Scientist: The target is methylmalonyl-CoA epimerase, mitochondrial, from Protostomia.
Target sequence: MLGKLNHVAIACSDLDKTAKFYRDLGVKVSETVPLPEHGVYTVFVNFGNTKIELLKPYGDKSPIEGFLKKNKDGGIHHVCIEVPKIEEAMKKVKEMGVRTLTETTKIGAHGKPVVFLHPKDCGGVLVELEQE
Starting binder, our first reference: GNLVKRLYSYFYELNSVDEEKTRKAVEKRVKGLGFDVDSVDVDMLGDYPSVLSVDVNLIRDEDESEEEIEEIREKIKKVVEEVLQ

In silico complex, binder last:
């Protein structure tokens, strides 16, 4: 069983400009936070029922550089869906023939267990499952 | 029998890789082993952890045995790992 949509992550060619766009629309927009261990700068745009996570590369070896080379103006990088019991969710998706990018969960940016699903098995979108 | 596309997928927890250089090197070496390569796709995926995805599609005989498929999987795995080292 899936929970709620935690966030939609957008890789930005210009993080500050995109953050300003949402701020000018009156949405609650966080400060820019560097996450060096994840290779990104991040900004959250909070809609109350979910959030948008804006991403920009941090450092020389950011995981989103490849995405931005293919999508030079930016775009949706992944969606994050909460799950009540991530080990059960992993077992279920594997039974459906969906590839997980890691064999076991990892601790994500929010301190919760996560796993990414292969976009070719999810309609072309990188899906992150996050333990509630 | 008929020819099919057969996908071999490999995942590695890596922080950064030159995707196009890796794609070209894997494609060249896999062709050098005598395989009919349909495509090689190399993508840095994930957010944390960062995961390199390497997909190698071969044109194969539909009638291949599971043993043949696993032999090829290991041969391509070794190529990919040599390119990544």
């Amino acid at each position: 069983m899936l929970g709620k949509l935690n966030h939609v992550a957008i890789a930005c060619s210009d993080l500050d400009k995109t953050a300003k766009f949402y701020r000018d629309l009156g949405v609650k927009v966080s400060e820019t936070v560097p996450l060096p261990e994840h290779g990104v700068y991040t900004v959250f745009v909070n809609f109350g029922n979910t959030k948008i996570e804006l991403l920009k590369p941090y450092g020389d070896k950011s995981p989103i550089e490849g995405f931005l080379k293919k999508n030079k103006d930016g775009g949706i990088h992944h969606v994050c869906i909460e799950v009540p019991k991530i080990e059960e969710a992993m077992k279920k998706v594997k039974e459906m023939g969906v590839r997980t990018l890691t064999e076991t969960t990892k601790i994500g940016a929010h301190g919760k267990p996560v796993v990414f699903l292969h976009p070719k098995d999810c309609g072309g979108v990188l899906v992150e499952l996050e333990q509630e | 029998g008929n020819l099919v596309k057969r996908l071999y997928s490999y995942f590695y927890e890596l922080n950064s890789v030159d995707e196009e250089k890796t794609r070209k090197a894997v494609e060249k070496r896999v062709k050098g082993l005598g395989f009919d390569v349909d495509s090689v796709d190399v993508d840095m995926l994930g957010d944390y952890p960062s995961v390199l995805s390497v997909d190698v599609n071969l044109i194969r005989d539909e009638d291949e045995s599971e043993e043949e498929i696993e032999e090829i999987r290991e041969k391509i795995k070794k190529v990919v790992e040599e390119v990544l080292q």
All structures and outcomes here are computed, not measured: they are in silico predictions of binding, taken from a model's interface score. First mutant: E13→A, in the binder's first strand. What happens?

Colleague: The substitution is predicted to be harmful, by a plain margin, so the reference stays as it is. In the reference, the binder's E13 forms a salt bridge with the target's K106. Alanine has no charge to offer that lysine, which probably explains the drop. The model doesn't place this mutant with confidence, though, so its new contacts can't be read.

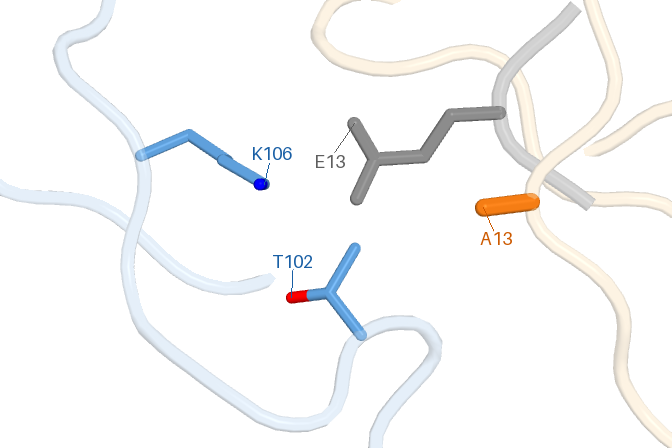
Close-up of E13→A, with the old side chain in gray, the new one in orange and the target's T102 and K106 in blue. Dashes in these pictures mark polar contacts in a single prediction; some don't hold up in repeat predictions, and the text doesn't count them.

Scientist: Next is Y48→I, in the loop between the binder's second and third strands. Does swapping an aromatic ring for a smaller aliphatic side chain matter?

Colleague: It is predicted to be harmless, with no real change either way, and the reference is kept. Y48 packs against the target's H38; I48 does too, and also reaches G108 and A109. Nearby, the binder's D47 loses its contacts with H78 and F116, while P49 picks up F116. These gains and losses may simply offset one another.

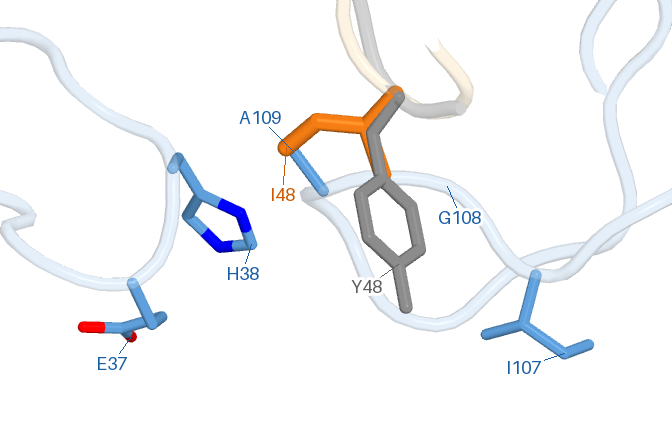
Close-up of Y48→I, with the target's E37, H38, I107, G108 and A109.

Scientist: Now a double mutant: M44→F at the end of the second strand and S50→E in the loop that follows. How does the pair do?

Colleague: It scores level with the reference, so neither substitution is carried forward. In the reference, M44 has no lasting contact with the target, and S50 only grazes P63. Changing two residues that do so little might be expected to matter little. The mutant's pose is uncertain, however, so the contacts can't confirm that.

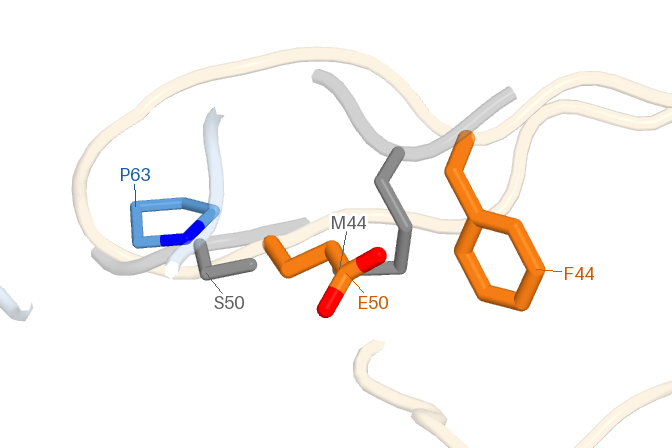
Close-up of M44→F and S50→E, with the target's P63.

Scientist: Another pair, both in the first strand: L7→Y and S9→W. Is the extra aromatic surface worth having?

Colleague: By the score it is neutral, and the reference stands. S9 hydrogen-bonds to the target's R99; W9 gives up that bond and lies against the same arginine instead. L7 has only a glancing contact with R99, and Y7 has no stable one. One kind of contact with R99 seems to have replaced another at no predicted profit.

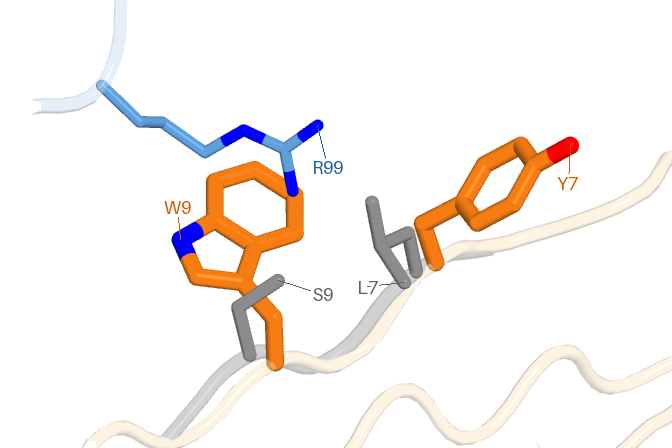
Close-up of L7→Y and S9→W, with the target's R99.

Scientist: What about N15→L, in the loop between the first strand and the first helix?

Colleague: This one plainly outperforms the reference in silico, and it becomes the new reference. N15 hardly meets the target, just brushing K61. L15 packs against both K61 and P63, and a greasy side chain is a more natural partner for a proline than a polar amide is, which may be the source of the gain. The neighboring loop shifts as well: Y48 now reaches A109 and P49 reaches F116, while D47 loses H78 and F116.

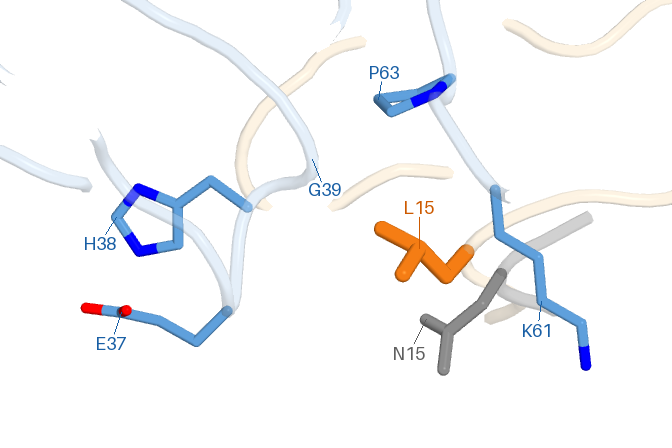
Close-up of N15→L, with the target's E37, H38, G39, K61 and P63.

Scientist: With L15 in place, consider E13→Q together with L15→M. Glutamine is close to glutamate in size, and methionine is still hydrophobic.

Colleague: The pair is inferior by the score, and by a large margin, so the reference keeps E13 and L15. There, E13 bridges to K106 and also packs on T102, while L15 covers K61 and P63. Glutamine keeps the size of glutamate but not its charge, so losing the pairing with K106 is a likely factor. The share owed to methionine can't be separated, and the model has no reliable pose to show.

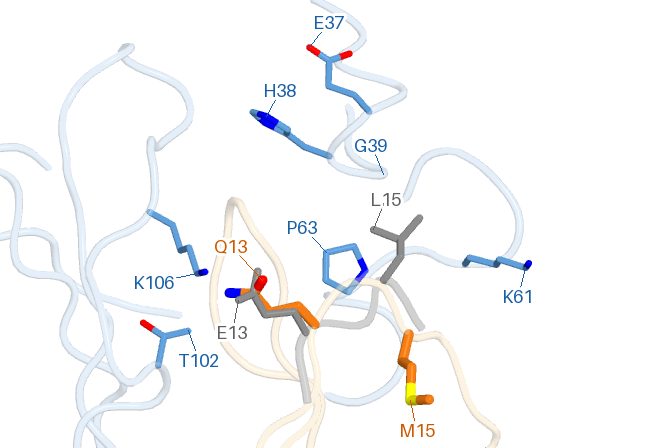
Close-up of E13→Q and L15→M, with the target's E37, H38, G39, K61, P63, T102 and K106.

Scientist: Back to the loop at position 48, this time with Y48→A. Can the whole ring go?

Colleague: It can go harmlessly, according to the prediction: the score barely moves, and the reference is unchanged. Y48 touches the target's H38, G108 and A109, and A48 still touches all three. The small side chain seems to be enough for this spot, with the rest of the tyrosine adding little.

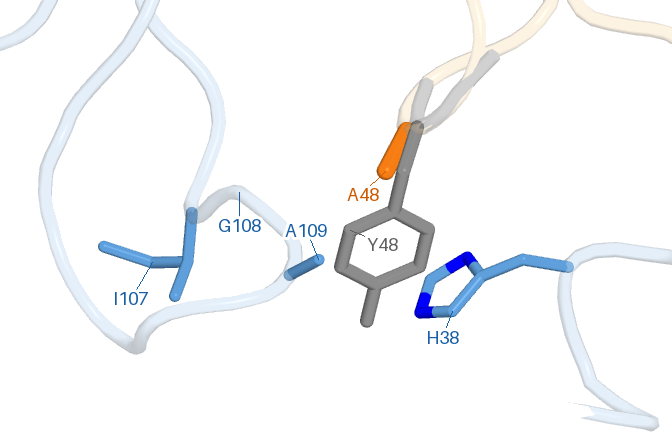
Close-up of Y48→A, with the target's H38, I107, G108 and A109.

Scientist: Then another pair at positions 13 and 15: E13→R and L15→I.

Colleague: This mutant is predicted to diminish binding strongly, and it is set aside. Arginine puts a positive charge where E13 had been pairing with the positive K106, so repulsion is a reasonable suspect. L15→I keeps a hydrophobic side chain of the same size but a different shape, and its effect can't be told apart from that of E13→R. Again, no trustworthy pose is available to settle it.

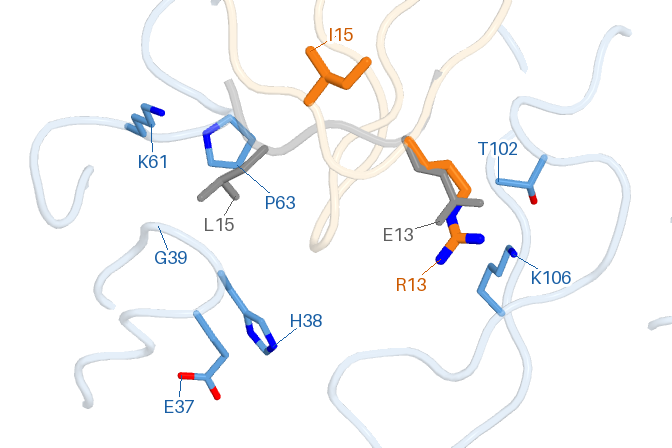
Close-up of E13→R and L15→I, laid onto the earlier design's pose, with the target's E37, H38, G39, K61, P63, T102 and K106.

Scientist: Now two neighbors in the loop after the second strand: D47→L and Y48→T.

Colleague: Together they are predicted to boost binding, by a plain margin, and both enter the reference. D47 sits near the target's E53 and E128, all of them negative. L47 instead packs on V40, L55 and H78, so a hydrophobic side chain appears to suit this patch better than an acid. T48 keeps the contacts with H38, G108 and A109 and adds a hydrogen bond to H38. Neither substitution is tested alone here, so the credit stays shared.

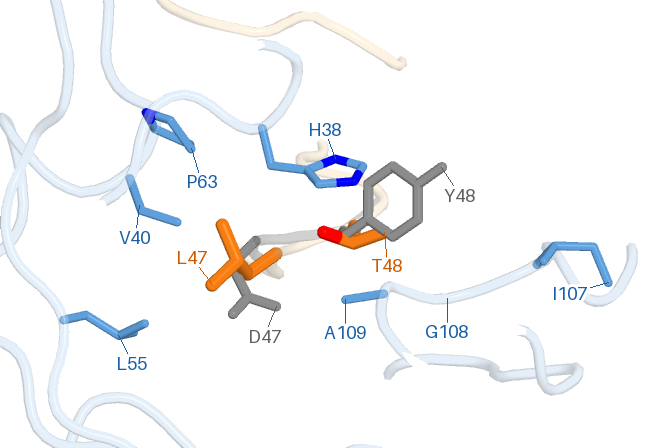
Close-up of D47→L and Y48→T, with the target's H38, V40, L55, P63, I107, G108 and A109.

Scientist: What do F11→H in the first strand and V42→A in the second do together?

Colleague: The double mutant is superior by the score, again plainly, and becomes the reference. F11 packs on the target's R99, L101 and H118. H11 touches less, keeping only L101, but its side chain hydrogen-bonds to the backbone of T100 and L101. Those polar contacts, which phenylalanine can't make, may outweigh the lost packing. V42 only skims K70 and A42 has no lasting contact, so any part it plays isn't visible. Elsewhere, S16 gains a hydrogen bond to the backbone of S62, and P49 loses F116.

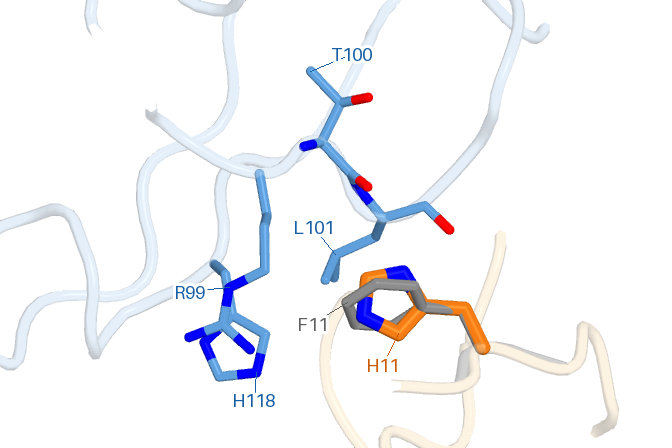
Close-up of F11→H, with the target's R99, T100, L101 and H118.

Scientist: Next, L14→M in the loop after the first strand, with T48→A in the later loop.

Colleague: The pair is predicted to be helpful, by a plain margin, and the reference takes on both substitutions. The contacts don't explain why. A48 still packs on H38, G108 and A109 but loses threonine's hydrogen bond to H38. Residue 14 has no stable contact with the target before or after. P49 regains F116, while S16 loses its bond to the backbone of S62.

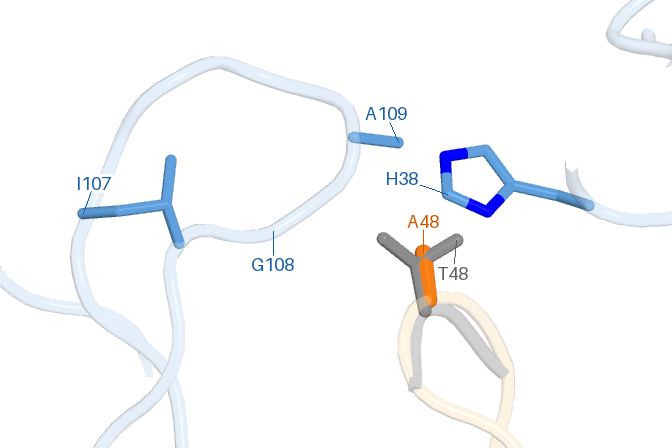
Close-up of T48→A, with the target's H38, I107, G108 and A109.

Scientist: How about L45→M at the end of the second strand with G46→A right beside it? Both look like small changes.

Colleague: Small or not, they underperform badly in silico, and the reference remains. M45 keeps all of L45's partners: L101, H118 and P119. G46 lies lightly against several target residues, including H77, F116 and L126, and A46 packs on F116. Perhaps even one extra methyl group is too much in so enclosed a place, but the two substitutions aren't separated. S9 also loses its hydrogen bond to R99, and P49 loses F116.

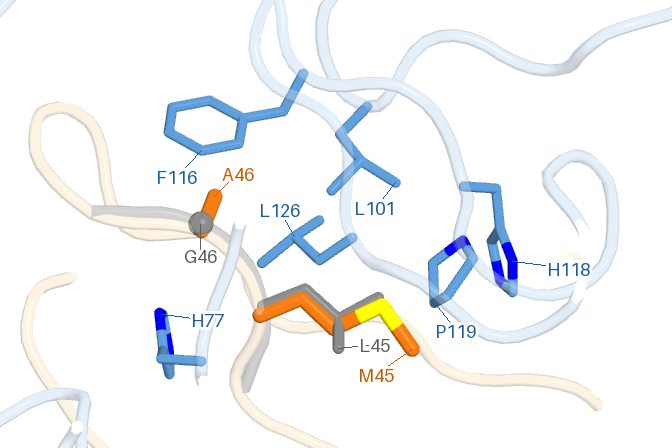
Close-up of L45→M and G46→A, with the target's H77, L101, F116, H118, P119 and L126.

Scientist: V51→F, in the third strand, would put a large ring near the target's L101. Does it pay?

Colleague: No, it is predicted to be very harmful, and V51 stays. V51 packs on L101; F51 does too and adds T102. Around it, however, H11 loses its hydrogen bond to the backbone of T100, E13 no longer packs on T102, and P49 loses F116. The ring's bulk may be disturbing neighbors that matter more than the contact it adds.

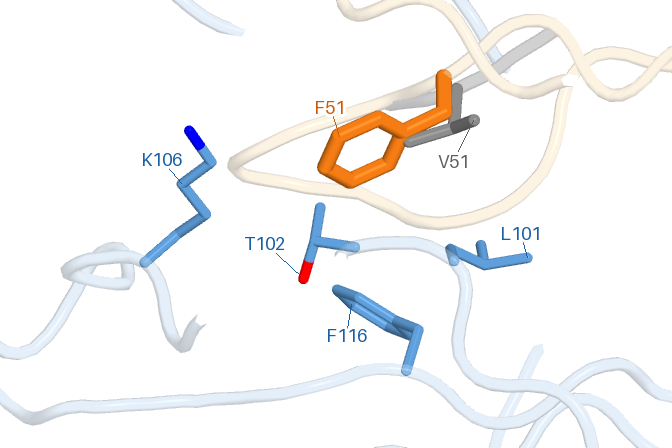
Close-up of V51→F, with the target's L101, T102, K106 and F116.

Scientist: Position 15 once more, now on its own: L15→S.

Colleague: That substitution is plainly inferior by the score, and leucine is retained. In the current reference, L15 packs on H38, K61 and P63. S15 makes only slight contact with K61, S62 and P63, and the adjacent S16 loses its packing on S62. A short polar side chain probably can't replace the hydrophobic cover that leucine gives.

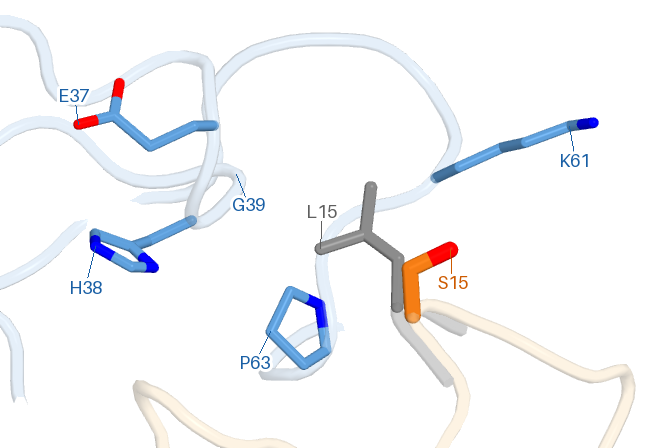
Close-up of L15→S, with the target's E37, H38, G39, K61 and P63.

Scientist: Now a pair of charged residues: E19→R in the first helix and D41→E in the second strand.

Colleague: The mutant falls far behind the reference in silico, and neither substitution is kept. E19 forms a salt bridge with the target's K70; R19 sets a second positive charge beside that lysine, so repulsion is the likeliest cause. E41 still bridges to K120, as D41 does. That points toward E19→R, without proving D41→E innocent.

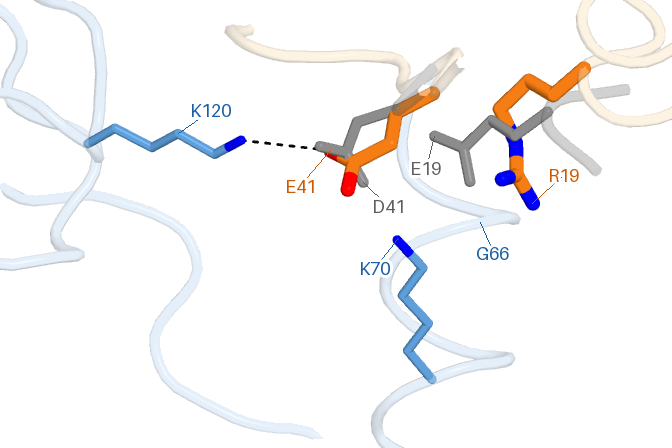
Close-up of E19→R and D41→E, with the target's G66, K70 and K120.

Scientist: And D41→G, which removes that side chain altogether?

Colleague: It is predicted to diminish binding by a large margin, so the aspartate stays. D41's salt bridge with K120 disappears, and G41 has no lasting contact to put in its place. Losing the charge pair is the simplest explanation. There are knock-on changes too: D55 loses its salt bridge with R99, though it gains a hydrogen bond to H118, and S16 no longer packs on S62.

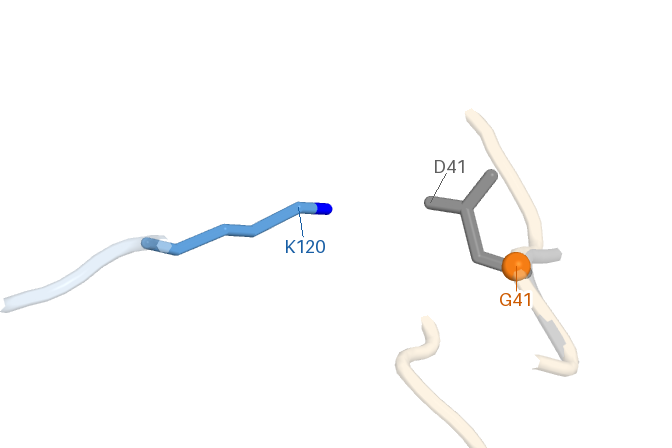
Close-up of D41→G, with the target's K120.

Scientist: So which design is the best overall?

Colleague: The reference that came out of L14→M and T48→A. It differs from the start by F11→H, L14→M, N15→L, V42→A, D47→L and Y48→A, and it is predicted to be far superior to the starting binder.
Final binder: GNLVKRLYSYHYEMLSVDEEKTRKAVEKRVKGLGFDVDSVDADMLGLAPSVLSVDVNLIRDEDESEEEIEEIREKIKKVVEEVLQ

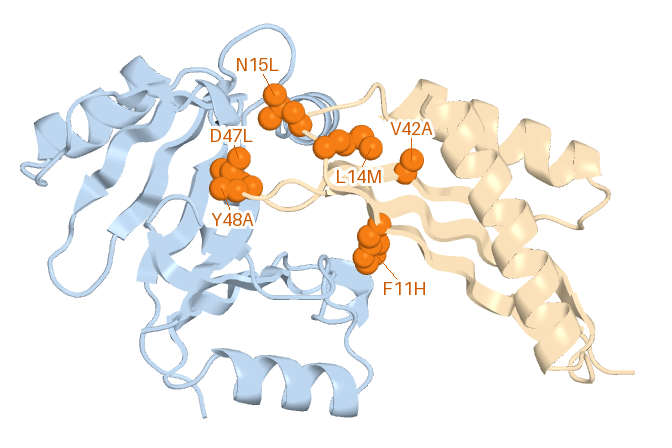
The whole final complex, with the target in pale blue, the binder in pale orange and the side chains that differ from the start as orange spheres.

Scientist: What does this target want from a binder, then?

Colleague: Mostly negative charge facing its lysines, with hydrophobic side chains in between. The predictions favor an acid at position 13 for K106: alanine alone scores worse, and glutamine and arginine both appear in mutants that fall much further, though position 15 changes in those too. They also favor D41 for K120, and probably E19 for K70. D43 and D55 make similar charge pairs in the final model, with K70 and with R99 and K120, but neither is tested by substitution.

Among the hydrophobic positions, 15 has the clearest case. Leucine beats both asparagine and serine there in single substitutions, lying over K61 and P63. Leucine at 47 looks well suited to V40, L55 and H78, although it arrived together with a change at 48. Position 48 itself is forgiving: isoleucine and alanine each match tyrosine, and the small alanine serves in the final design.

At 11, histidine's hydrogen bonding to the target's backbone looks useful, with the caution that V42→A came with it. Valine at 51 is favored over the bulkier phenylalanine, and L45 with G46 is best left alone as a pair.

What the predictions advise against is positive charge near K70 or K106, a short polar residue at 15, loss of the acid at 41, and added bulk at 51.